Mutating an antibody Fv against a bacterial HTH-like domain

The target is a bacterial HTH-like domain-containing protein, or one domain of it: MICSKTFLGQKLKIMYENAQYNEKVLMIHVFGIKYADIIKENGYTANDIIQASGLKTTYVTELNKGMNISKYAIIKQEKDIF

The starting heavy and light variable domains are: VH: EVQLVQSGAEVKKPGESLRISCKGSGYTFTRYWIEWVRQMPGKGLEWMGDIYPYYSVTNYSPSFQGHVTISADKSISTAYLQWSSLKASDTAMYYCARGDPFNLNLFGYWGQGTLVTVSS VL: DIVMTQTPLSLPVTPGEPASISCKSSQSLSYGDGIFQLLTWYLQKPGQSPQLLIYWASNRASGVPDRFSGSGSGTDFTLKISRVEAEDVGVYYCQNIKTFLVTFGQGTKLEIK

A model of the two together, with the target as the first chain:
Amino acid sequence: MICSKTFLGQKLKIMYENAQYNEKVLMIHVFGIKYADIIKENGYTANDIIQASGLKTTYVTELNKGMNISKYAIIKQEKDIF
Amino acid sequence: EVQLVQSGAEVKKPGESLRISCKGSGYTFTRYWIEWVRQMPGKGLEWMGDIYPYYSVTNYSPSFQGHVTISADKSISTAYLQWSSLKASDTAMYYCARGDPFNLNLFGYWGQGTLVTVSS
Amino acid sequence: DIVMTQTPLSLPVTPGEPASISCKSSQSLSYGDGIFQLLTWYLQKPGQSPQLLIYWASNRASGVPDRFSGSGSGTDFTLKISRVEAEDVGVYYCQNIKTFLVTFGQGTKLEIK
């Protein structure tokens, strides 16, 4: 499935903003774990996605961490709409 | 390239059992939902249920709960749709589709369909 | 369950003319304060499997010609074809993707007059 940078960025922003205060950065990591493969398949970088999200550019590092964790971990799977 | 290849057409009698298959290739099979969709002759699309093969987690449409069983064999990248006792009303085309890996329910890739005919 | 209602069910069209298909949902398909509209369109050409056409109400899938466009929000959605070609014949289905319980519209059969 081809995904736009805009979709991925907006999804990241929504996940970040909906997270509890003490879990906002953790949700960037969760996003990175979930979407690492599709980001790479589309040739995007973490910077591309952070820019599309409108979140602070300092969060590029946190998204990269989540994407690297995806090599070793998957998110607990429930059938979740978004 | 992503492909979903389904087992061949079936002709059965009421009361017989049946298992049809959907083999996925060109992607990491266990990281995507496999969706099953029925299309009765001349009718529209009806979602039956799905499976996430990594955990063997299934969901069923209420209309099909208890009538069919959805399963998967990860070692051969294959999902199954199974009836223990077919009815004439099960005559239909059955499609598998690959669901979005993030539970978005976007059916981006479809199998070719398996025609099941149940008649006395 | 979210009920998806399509109109018309049959749509005869002269080649080169526009076509429009309506899909209404029994509940809002908006997500993220309206940023996403969780509605998908499929085309099933005669004798073929369905194929993804439009996702999130307005985004064309890869390889879909720009004569196809989707619009709408909340409960009201429209698929438009600016100039119908012979290859566009088939049945168009809308799909709710907001809930895990997937539901389709009844289908709109597009055919050449």
């Amino acid at each position: 499935m081809i995904c736009s940078k805009t979709f991925l960025g907006q999804k990241l922003k929504i996940m970040y903003e909906n997270a509890q205060y003490n879990e906002k950065v953790l949700m960037i990591h969760v996003f990175g774990i979930k979407y690492a493969d599709i980001i790479k398949e589309n040739g995007y970088t973490a910077n591309d996605i952070i820019q599309a999200s409108g979140l602070k550019t300092t969060y590029v590092t946190e998204l990269n961490k989540g994407m690297n964790i995806s090599k070793y971990a998957i998110i607990k799977q429930e059938k979740d709409i978004f | 390239e992503v492909q979903l290849v389904q087992s061949g057409a079936e002709v059965k009698k009421p009361g017989e059992s049946l298992r049809i298959s959907c083999k996925g290739s060109g992607y990491t099979f266990t990281r995507y939902w496999i969706e099953w969709v029925r299309q009765m002759p001349g009718k529209g699309l009806e979602w039956m249920g799905d499976i996430y093969p990594y955990y063997s987690v299934t969901n069923y449409s209420p209309s099909f709960q208890g009538h069919v069983t959805i399963s998967a064999d990860k070692s051969i990248s294959t999902a199954y749709l199974q009836w223990s006792s077919l009815k004439a009303s099960d005559t239909a085309m059955y499609y598998c589709a690959r669901g979005d890996p993030f539970n978005l329910n976007l059916f981006g890739y479809w199998g070719q369909g398996t025609l099941v005919t149940v008649s006395s | 369950d979210i009920v998806m209602t399509q109109t018309p069910l049959s749509l005869p069209v002269t080649p080169g003319e526009p076509a429009s298909i309506s899909c209404k949902s029994s509940q809002s398909l908006s997500y993220g304060d309206g940023i996403f509209q969780l509605l998908t369109w499929y085309l099933q050409k005669p004798g073929q499997s369905p194929q993804l056409l439009i996702y999130w109400a307005s985004n064309r899938a890869s390889g879909v010609p720009d004569r196809f466009s989707g619009s709408g929000s909340g409960t009201d959605f429209t698929l438009k074809i600016s100039r119908v070609e012979a290859e566009d014949v088939g049945v168009y289905y809308c799909q709710n993707i907001k809930t895990f319980l997937v539901t389709f519209g009844q289908g709109t059969k597009l055919e050449i007059k």

The site combines helical target residues, including Phe7, Gln10, Lys11, Ile14, Lys34, Tyr35 and Ile38, with loops at Met1 to Cys3 and Ile74 to Phe82. Numbering is sequential along each chain. Antibody residues are marked heavy or light, and the rest are the target's. All structures, and all verdicts on whether binding rises, falls or holds, are computed rather than measured. Each round mutates the template, the best design so far, beginning with an Fv that has no reliable placement on the target.

In round 1, heavy Val57Arg + light Phe100Arg strengthens predicted engagement. A defined complex emerges, with heavy Arg57 forming a salt bridge to Glu78 and light Arg100 hydrogen bonding to the Lys79 backbone. Long, charged side chains plausibly suit this polar loop better than hydrophobic ones. Both enter the template.

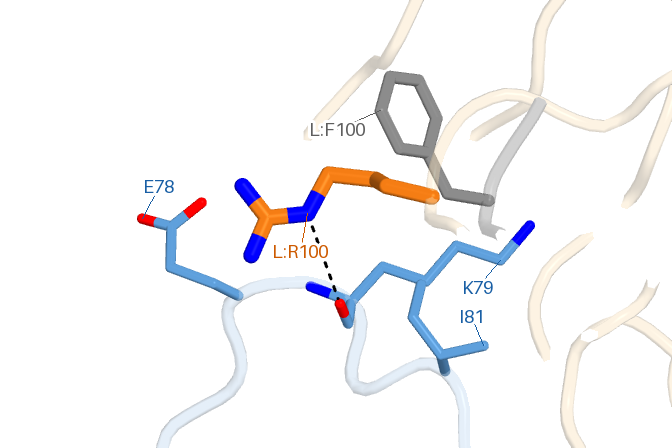
Light Phe100Arg is shown near Glu78, Lys79 and Ile81, with the old side chain gray, the new one orange and target residues blue. These views use one predicted model apiece and draw its polar contacts as dashes; the text goes by what most predictions agree on, which may be fewer bonds.

Round 2 tries heavy Leu106Gly + light Ile97Val, and the computed effect is strongly unfavorable. Heavy Leu106 only grazes Ile2 and light Ile97 has no stable contact, so direct interactions hardly explain why the complex becomes uncertain. Glycine may loosen CDR-H3.

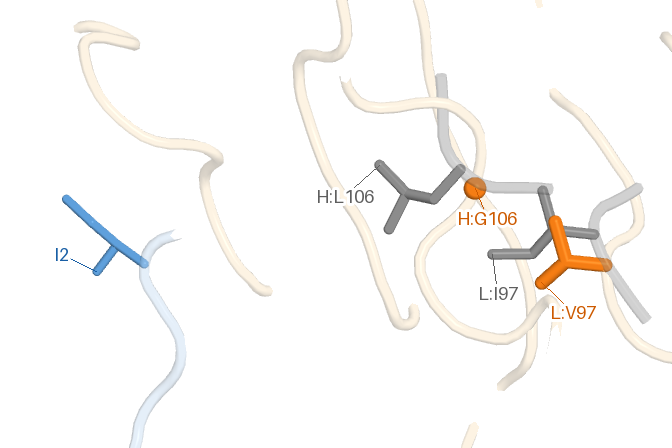
Heavy Leu106Gly + light Ile97Val is shown with target Ile2.

In round 3, heavy Asp100Ser + light Gly32Ser + light Tyr55Arg sharply reduces predicted binding, leaving no dependable placement. In the template, heavy Asp100 and light Tyr55 rest against Ile2, the tyrosine also bonding to its backbone, while light Gly32 brushes Ile14. Disturbing the hold on Ile2 is one possible cause.

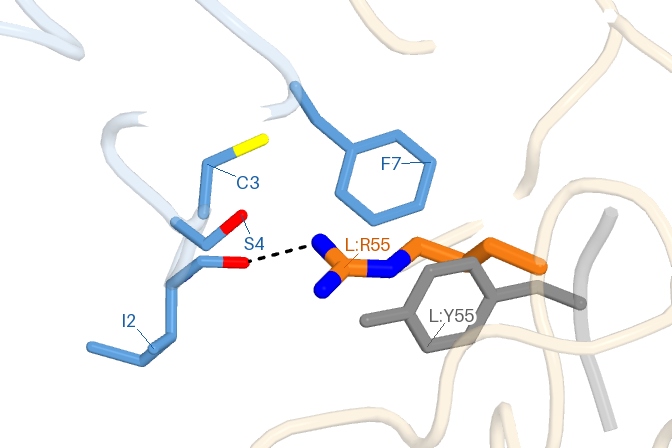
Light Tyr55Arg is shown with target Ile2, Cys3, Ser4 and Phe7.

With heavy Arg57Thr + heavy Phe102Leu in round 4, modelled engagement weakens. Threonine gives up the Glu78 salt bridge. Leucine keeps Cys3, Phe7 and target Tyr35 but lacks the ring's reach to Leu8, Lys11 and Phe82, and light Tyr31 leaves Lys11. Any of these losses could matter.

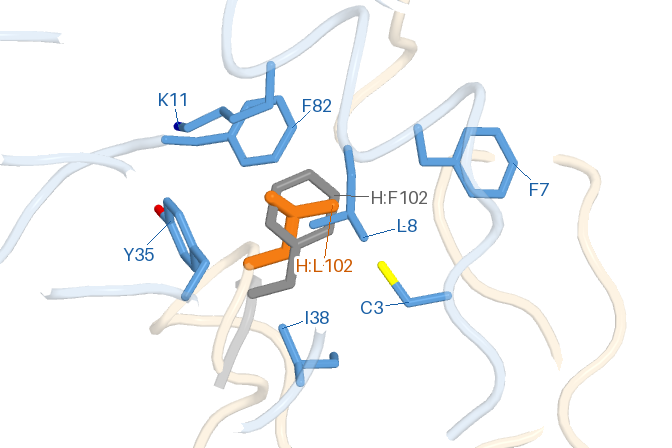
Heavy Phe102Leu is shown among target Phe7, Leu8, Lys11, Tyr35 and Phe82.

For round 5, light Phe36Trp + light Tyr55Asn + light Thr99Asn, the prediction is unfavorable. Tryptophan trades Phe7 for Lys11, light Asn55 loses the tyrosine's packing and hydrogen bond at Ile2, and light Asn99 drops a faint Ile81 contact. New heavy chain contacts with Ser70 and Ile74 apparently do not compensate.

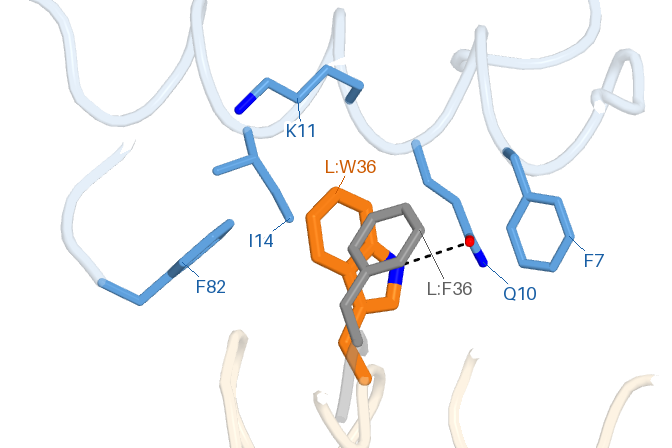
Light Phe36Trp is shown with target Phe7, Gln10, Lys11, Ile14 and Phe82.

In round 6, heavy Phe102Trp + light Tyr31Ala greatly lowers expected binding, and the Fv cannot be placed with confidence. Both original rings lie against Lys11 and Phe82. Tryptophan may crowd that cluster, while alanine would strip packing from it.

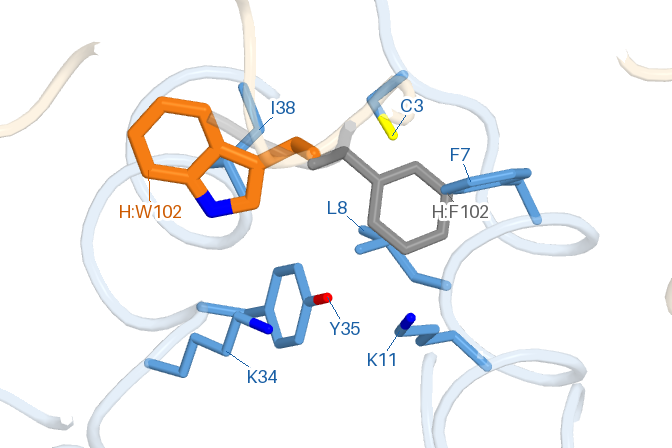
Heavy Phe102Trp is shown among target Phe7, Lys11, Lys34, Tyr35 and Ile38.

With heavy Asn105Trp + light Asn59Phe in round 7, predicted engagement falls steeply and no clear complex remains. The heavy chain asparagine hydrogen bonds to Lys79, and the light chain one sits against Phe7. Bulky aromatics may not fit these spaces.

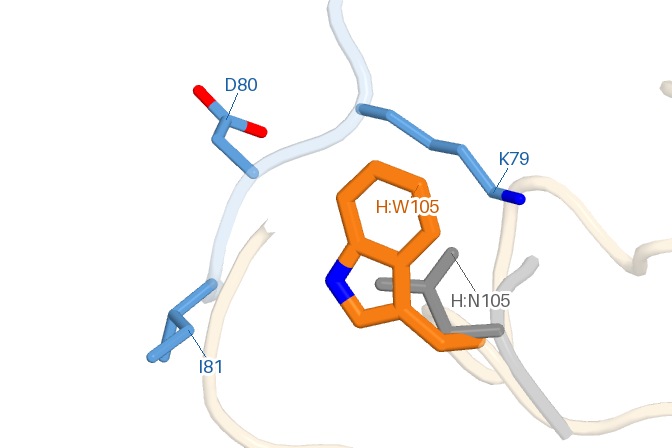
Heavy Asn105Trp is shown with target Lys79, Asp80 and Ile81.

Round 8 tries light Ile35Tyr + light Lys98Arg + light Val102Glu, and the computed effect is strongly favorable. Where valine scarcely reaches Lys79, glutamate lies along it and forms a salt bridge. The tyrosine keeps Gln10 but loses Ile14, and the arginine grazes Phe82 instead of Ile81. CDR-H3 also shifts: heavy Phe102 leaves Cys3 and Phe7 for Lys34, to which heavy Pro101 now hydrogen bonds through its backbone. The new charge pair is an attractive explanation, though it is not isolated. All three mutations join the template.

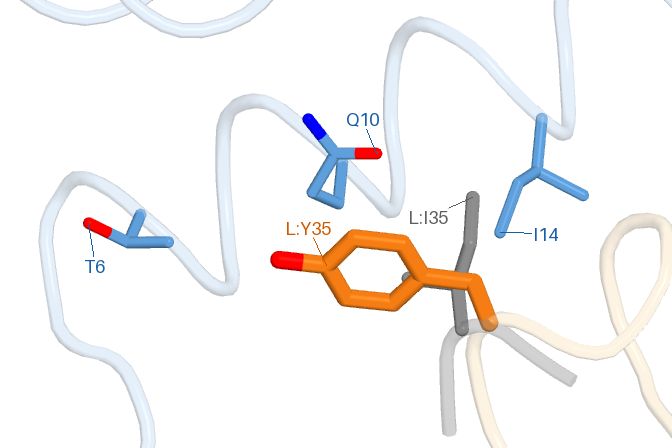
Light Ile35Tyr is shown with target Thr6, Gln10 and Ile14.

In round 9, heavy Arg31Leu + heavy Phe107Tyr reduces predicted binding. Leucine keeps a glancing contact with Ile74 but loses those with Lys34 and Asp37, charged neighbors that may prefer a polar residue. Neither ring at heavy 107 makes steady contact, and heavy Pro101 slips off Gln77.

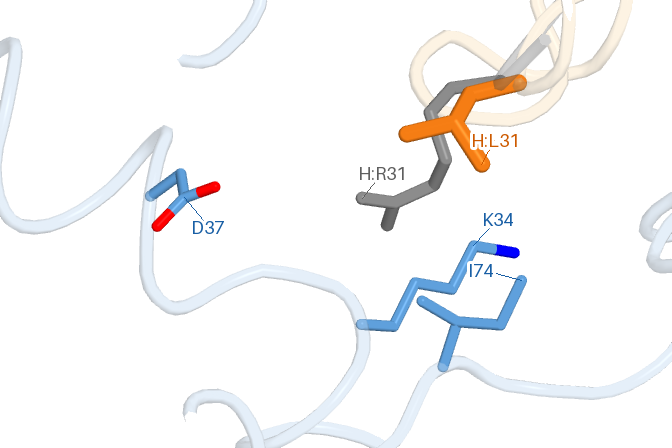
Heavy Arg31Leu is shown with target Lys34, Asp37 and Ile74.

With heavy Leu104Ile + light Tyr35Leu in round 10, modelled engagement drops sharply and the placement becomes unreliable. Heavy Leu104 nestles against Phe7 and Lys11, and light Tyr35 against Gln10. Branching nearer the backbone might distort CDR-H3, but losing the tyrosine could also be responsible.

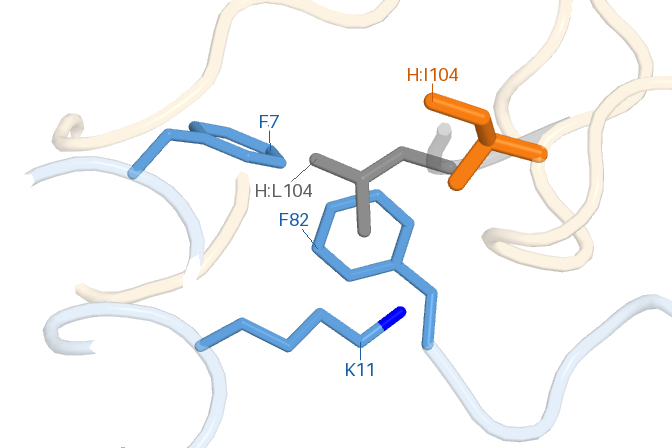
Heavy Leu104Ile is shown with target Phe7, Lys11 and Phe82.

For round 11, heavy Arg57Asp + heavy Leu106Ile, the prediction is about neutral, and the template stays. Arginine pairs with Glu78 but now also sits near the like charge of Lys76, so removing it may cancel an attraction and a repulsion together. Aspartate merely brushes Gln77, and isoleucine grazes Ile2 as leucine does.

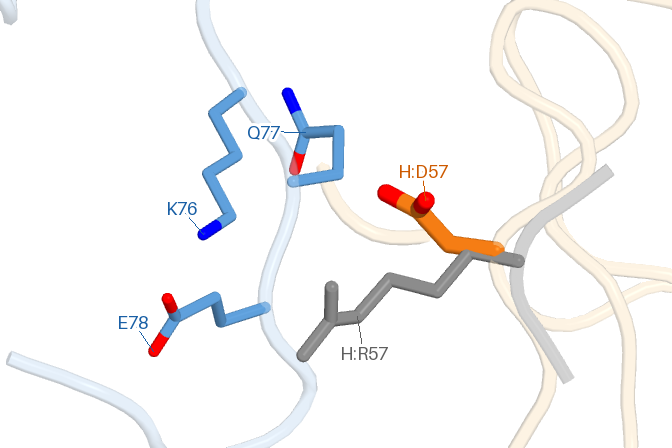
Heavy Arg57Asp is shown with target Lys76, Gln77 and Glu78.

In round 12, heavy Asp50Ser + heavy Asn59Leu boosts predicted binding. Serine replaces a salt bridge to Lys79 with a hydrogen bond, and leucine packs against that lysine where asparagine has no lasting contact. With light Glu102 already supplying charge, covering the lysine's hydrocarbon stem may be worth more than another acid. Heavy Tyr55 and light Arg100 also gain bonds to the backbones of Gln77 and Glu78, respectively. Both mutations are carried forward.

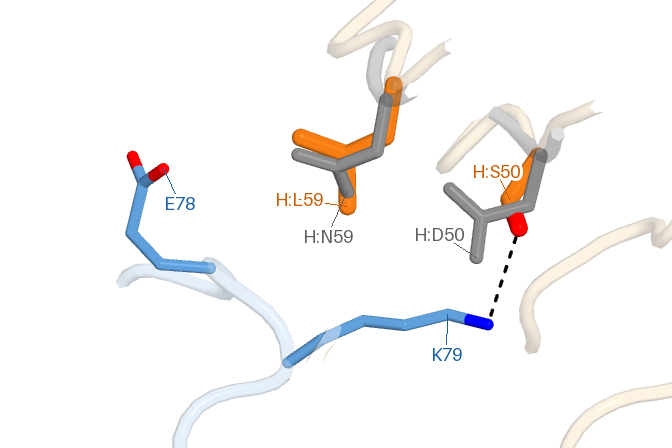
Heavy Asp50Ser + heavy Asn59Leu is shown with target Glu78 and Lys79.

With heavy Tyr55Trp + light Phe36Glu in round 13, expected engagement weakens greatly, leaving no trustworthy complex. Heavy Tyr55 holds Ile74 and the Gln77 backbone, while light Phe36 covers Phe7, Gln10 and Ile14. Tryptophan lacks the hydroxyl, and glutamate probably suits that largely hydrophobic helix face poorly.

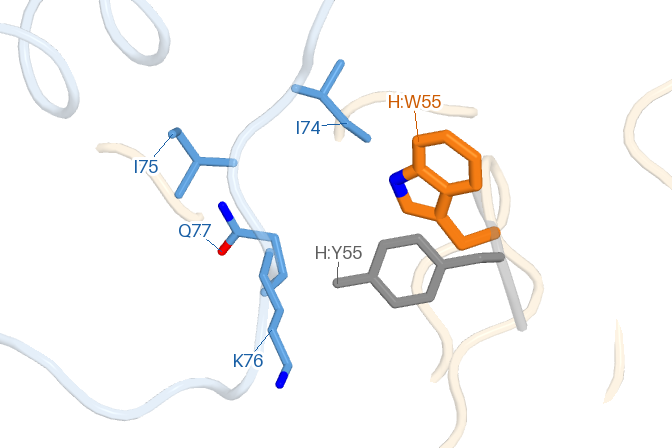
Heavy Tyr55Trp is laid onto the template's pose beside target Ile74, Ile75, Lys76 and Gln77.

Round 14 tries heavy Phe107Met + light Tyr55Glu, and the computed effect is strongly unfavorable. Glutamate abandons Ile2 and only skims Met1, while methionine loses a marginal Lys79 contact. Hydrogen bonds from light Tyr31 to Lys11 and light Arg100 to Glu78 also disappear, suggesting a wider disturbance.

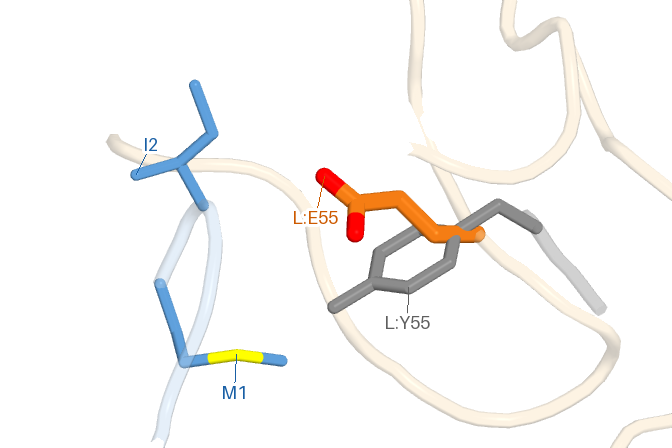
Light Tyr55Glu is shown with target Met1 and Ile2.

In round 15, light Tyr35Phe + light Ile97Val leaves predicted binding essentially unaltered and is not kept. The ring still meets Gln10, so its hydroxyl looks dispensable, and valine grazes Ile81 as isoleucine does. This tolerance makes the glycine the likelier cause in round 2, although the template differs.

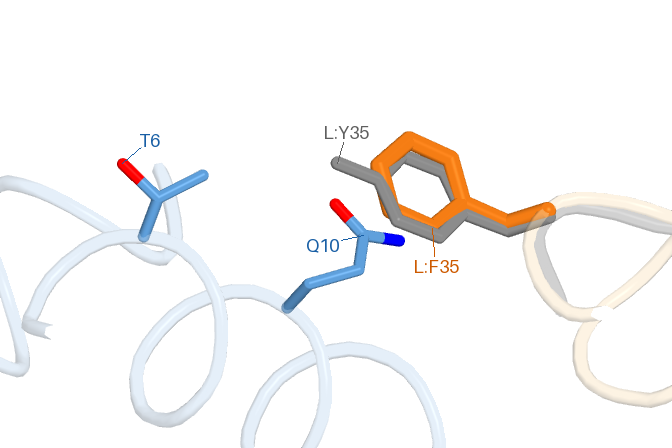
Light Tyr35Phe is shown with target Thr6 and Gln10.

With heavy Tyr55Leu + heavy Phe102Leu + heavy Asn105Asp in round 16, modelled engagement falls steeply. Heavy Leu102 keeps the ring's partners, and aspartate exchanges a bond to the Lys79 backbone for packing and a salt bridge. Heavy Leu55, however, leaves Ile74 and Gln77 for Lys76, and heavy Pro101 and light Arg100 lose their hydrogen bonds. An extra charge pair seems a poor substitute for these backbone interactions.

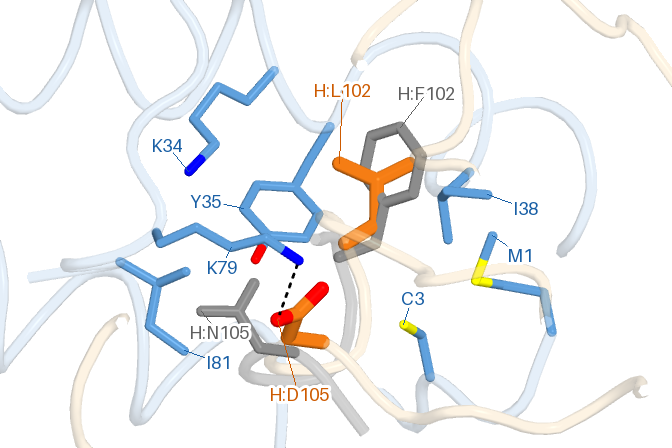
Heavy Phe102Leu + heavy Asn105Asp is shown with target Lys34, Tyr35, Ile38, Lys79 and Ile81.

For round 17, heavy Arg57His + light Arg98Tyr, the prediction is unfavorable. Tyrosine turns a faint Ile81 contact into packing and a backbone bond at Phe82, but histidine loses the Glu78 salt bridge, and light Arg100 loses its bridges to Glu78 and Asp80. Since round 11 tolerates replacing heavy Arg57, the disruption at light Arg100 may matter more.

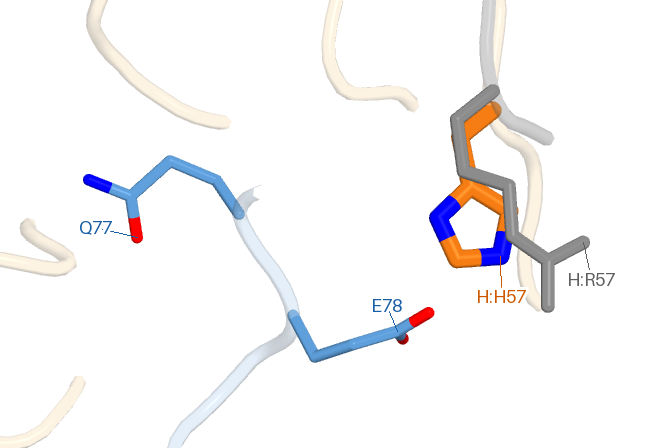
Heavy Arg57His is shown with target Gln77 and Glu78.

The best design is the round 12 template, predicted to bind far better than the start. It carries heavy Asp50Ser + Val57Arg + Asn59Leu and light Ile35Tyr + Lys98Arg + Phe100Arg + Val102Glu: VH: EVQLVQSGAEVKKPGESLRISCKGSGYTFTRYWIEWVRQMPGKGLEWMGSIYPYYSRTLYSPSFQGHVTISADKSISTAYLQWSSLKASDTAMYYCARGDPFNLNLFGYWGQGTLVTVSS VL: DIVMTQTPLSLPVTPGEPASISCKSSQSLSYGDGYFQLLTWYLQKPGQSPQLLIYWASNRASGVPDRFSGSGSGTDFTLKISRVEAEDVGVYYCQNIRTRLETFGQGTKLEIK

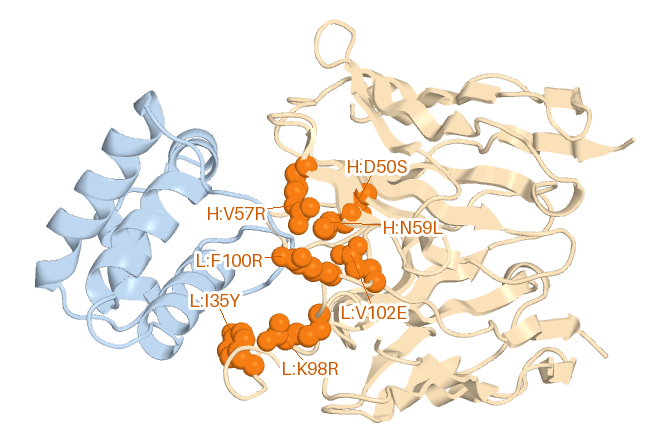
The final complex is shown with the target pale blue, the binder pale orange and side chains that differ from the start as orange spheres.

The predictions favor a binder that surrounds target Lys79 with mixed chemistry: acids at heavy 35 and light 102, neutral hydrogen bonding groups at heavy 50 and 105, and hydrophobic cover from heavy Trp33 and Leu59. They favor arginine at light 100 for Glu78 and Asp80, while the charge at heavy 57 is more negotiable. The helices are best met by aromatics at heavy 102 and light 31, 35 and 36, together with heavy Leu104. Tyrosines suit heavy 55, against Ile74 and Gln77, and light 55, against Ile2.

Because the mutations come in groups, these preferences remain inferences. The predictions argue against shrinking or charging the packing aromatics, putting glycine or tryptophan into the tested CDR-H3 positions, and adding a contact at the expense of the hydrogen bonds along the target's C-terminal loop.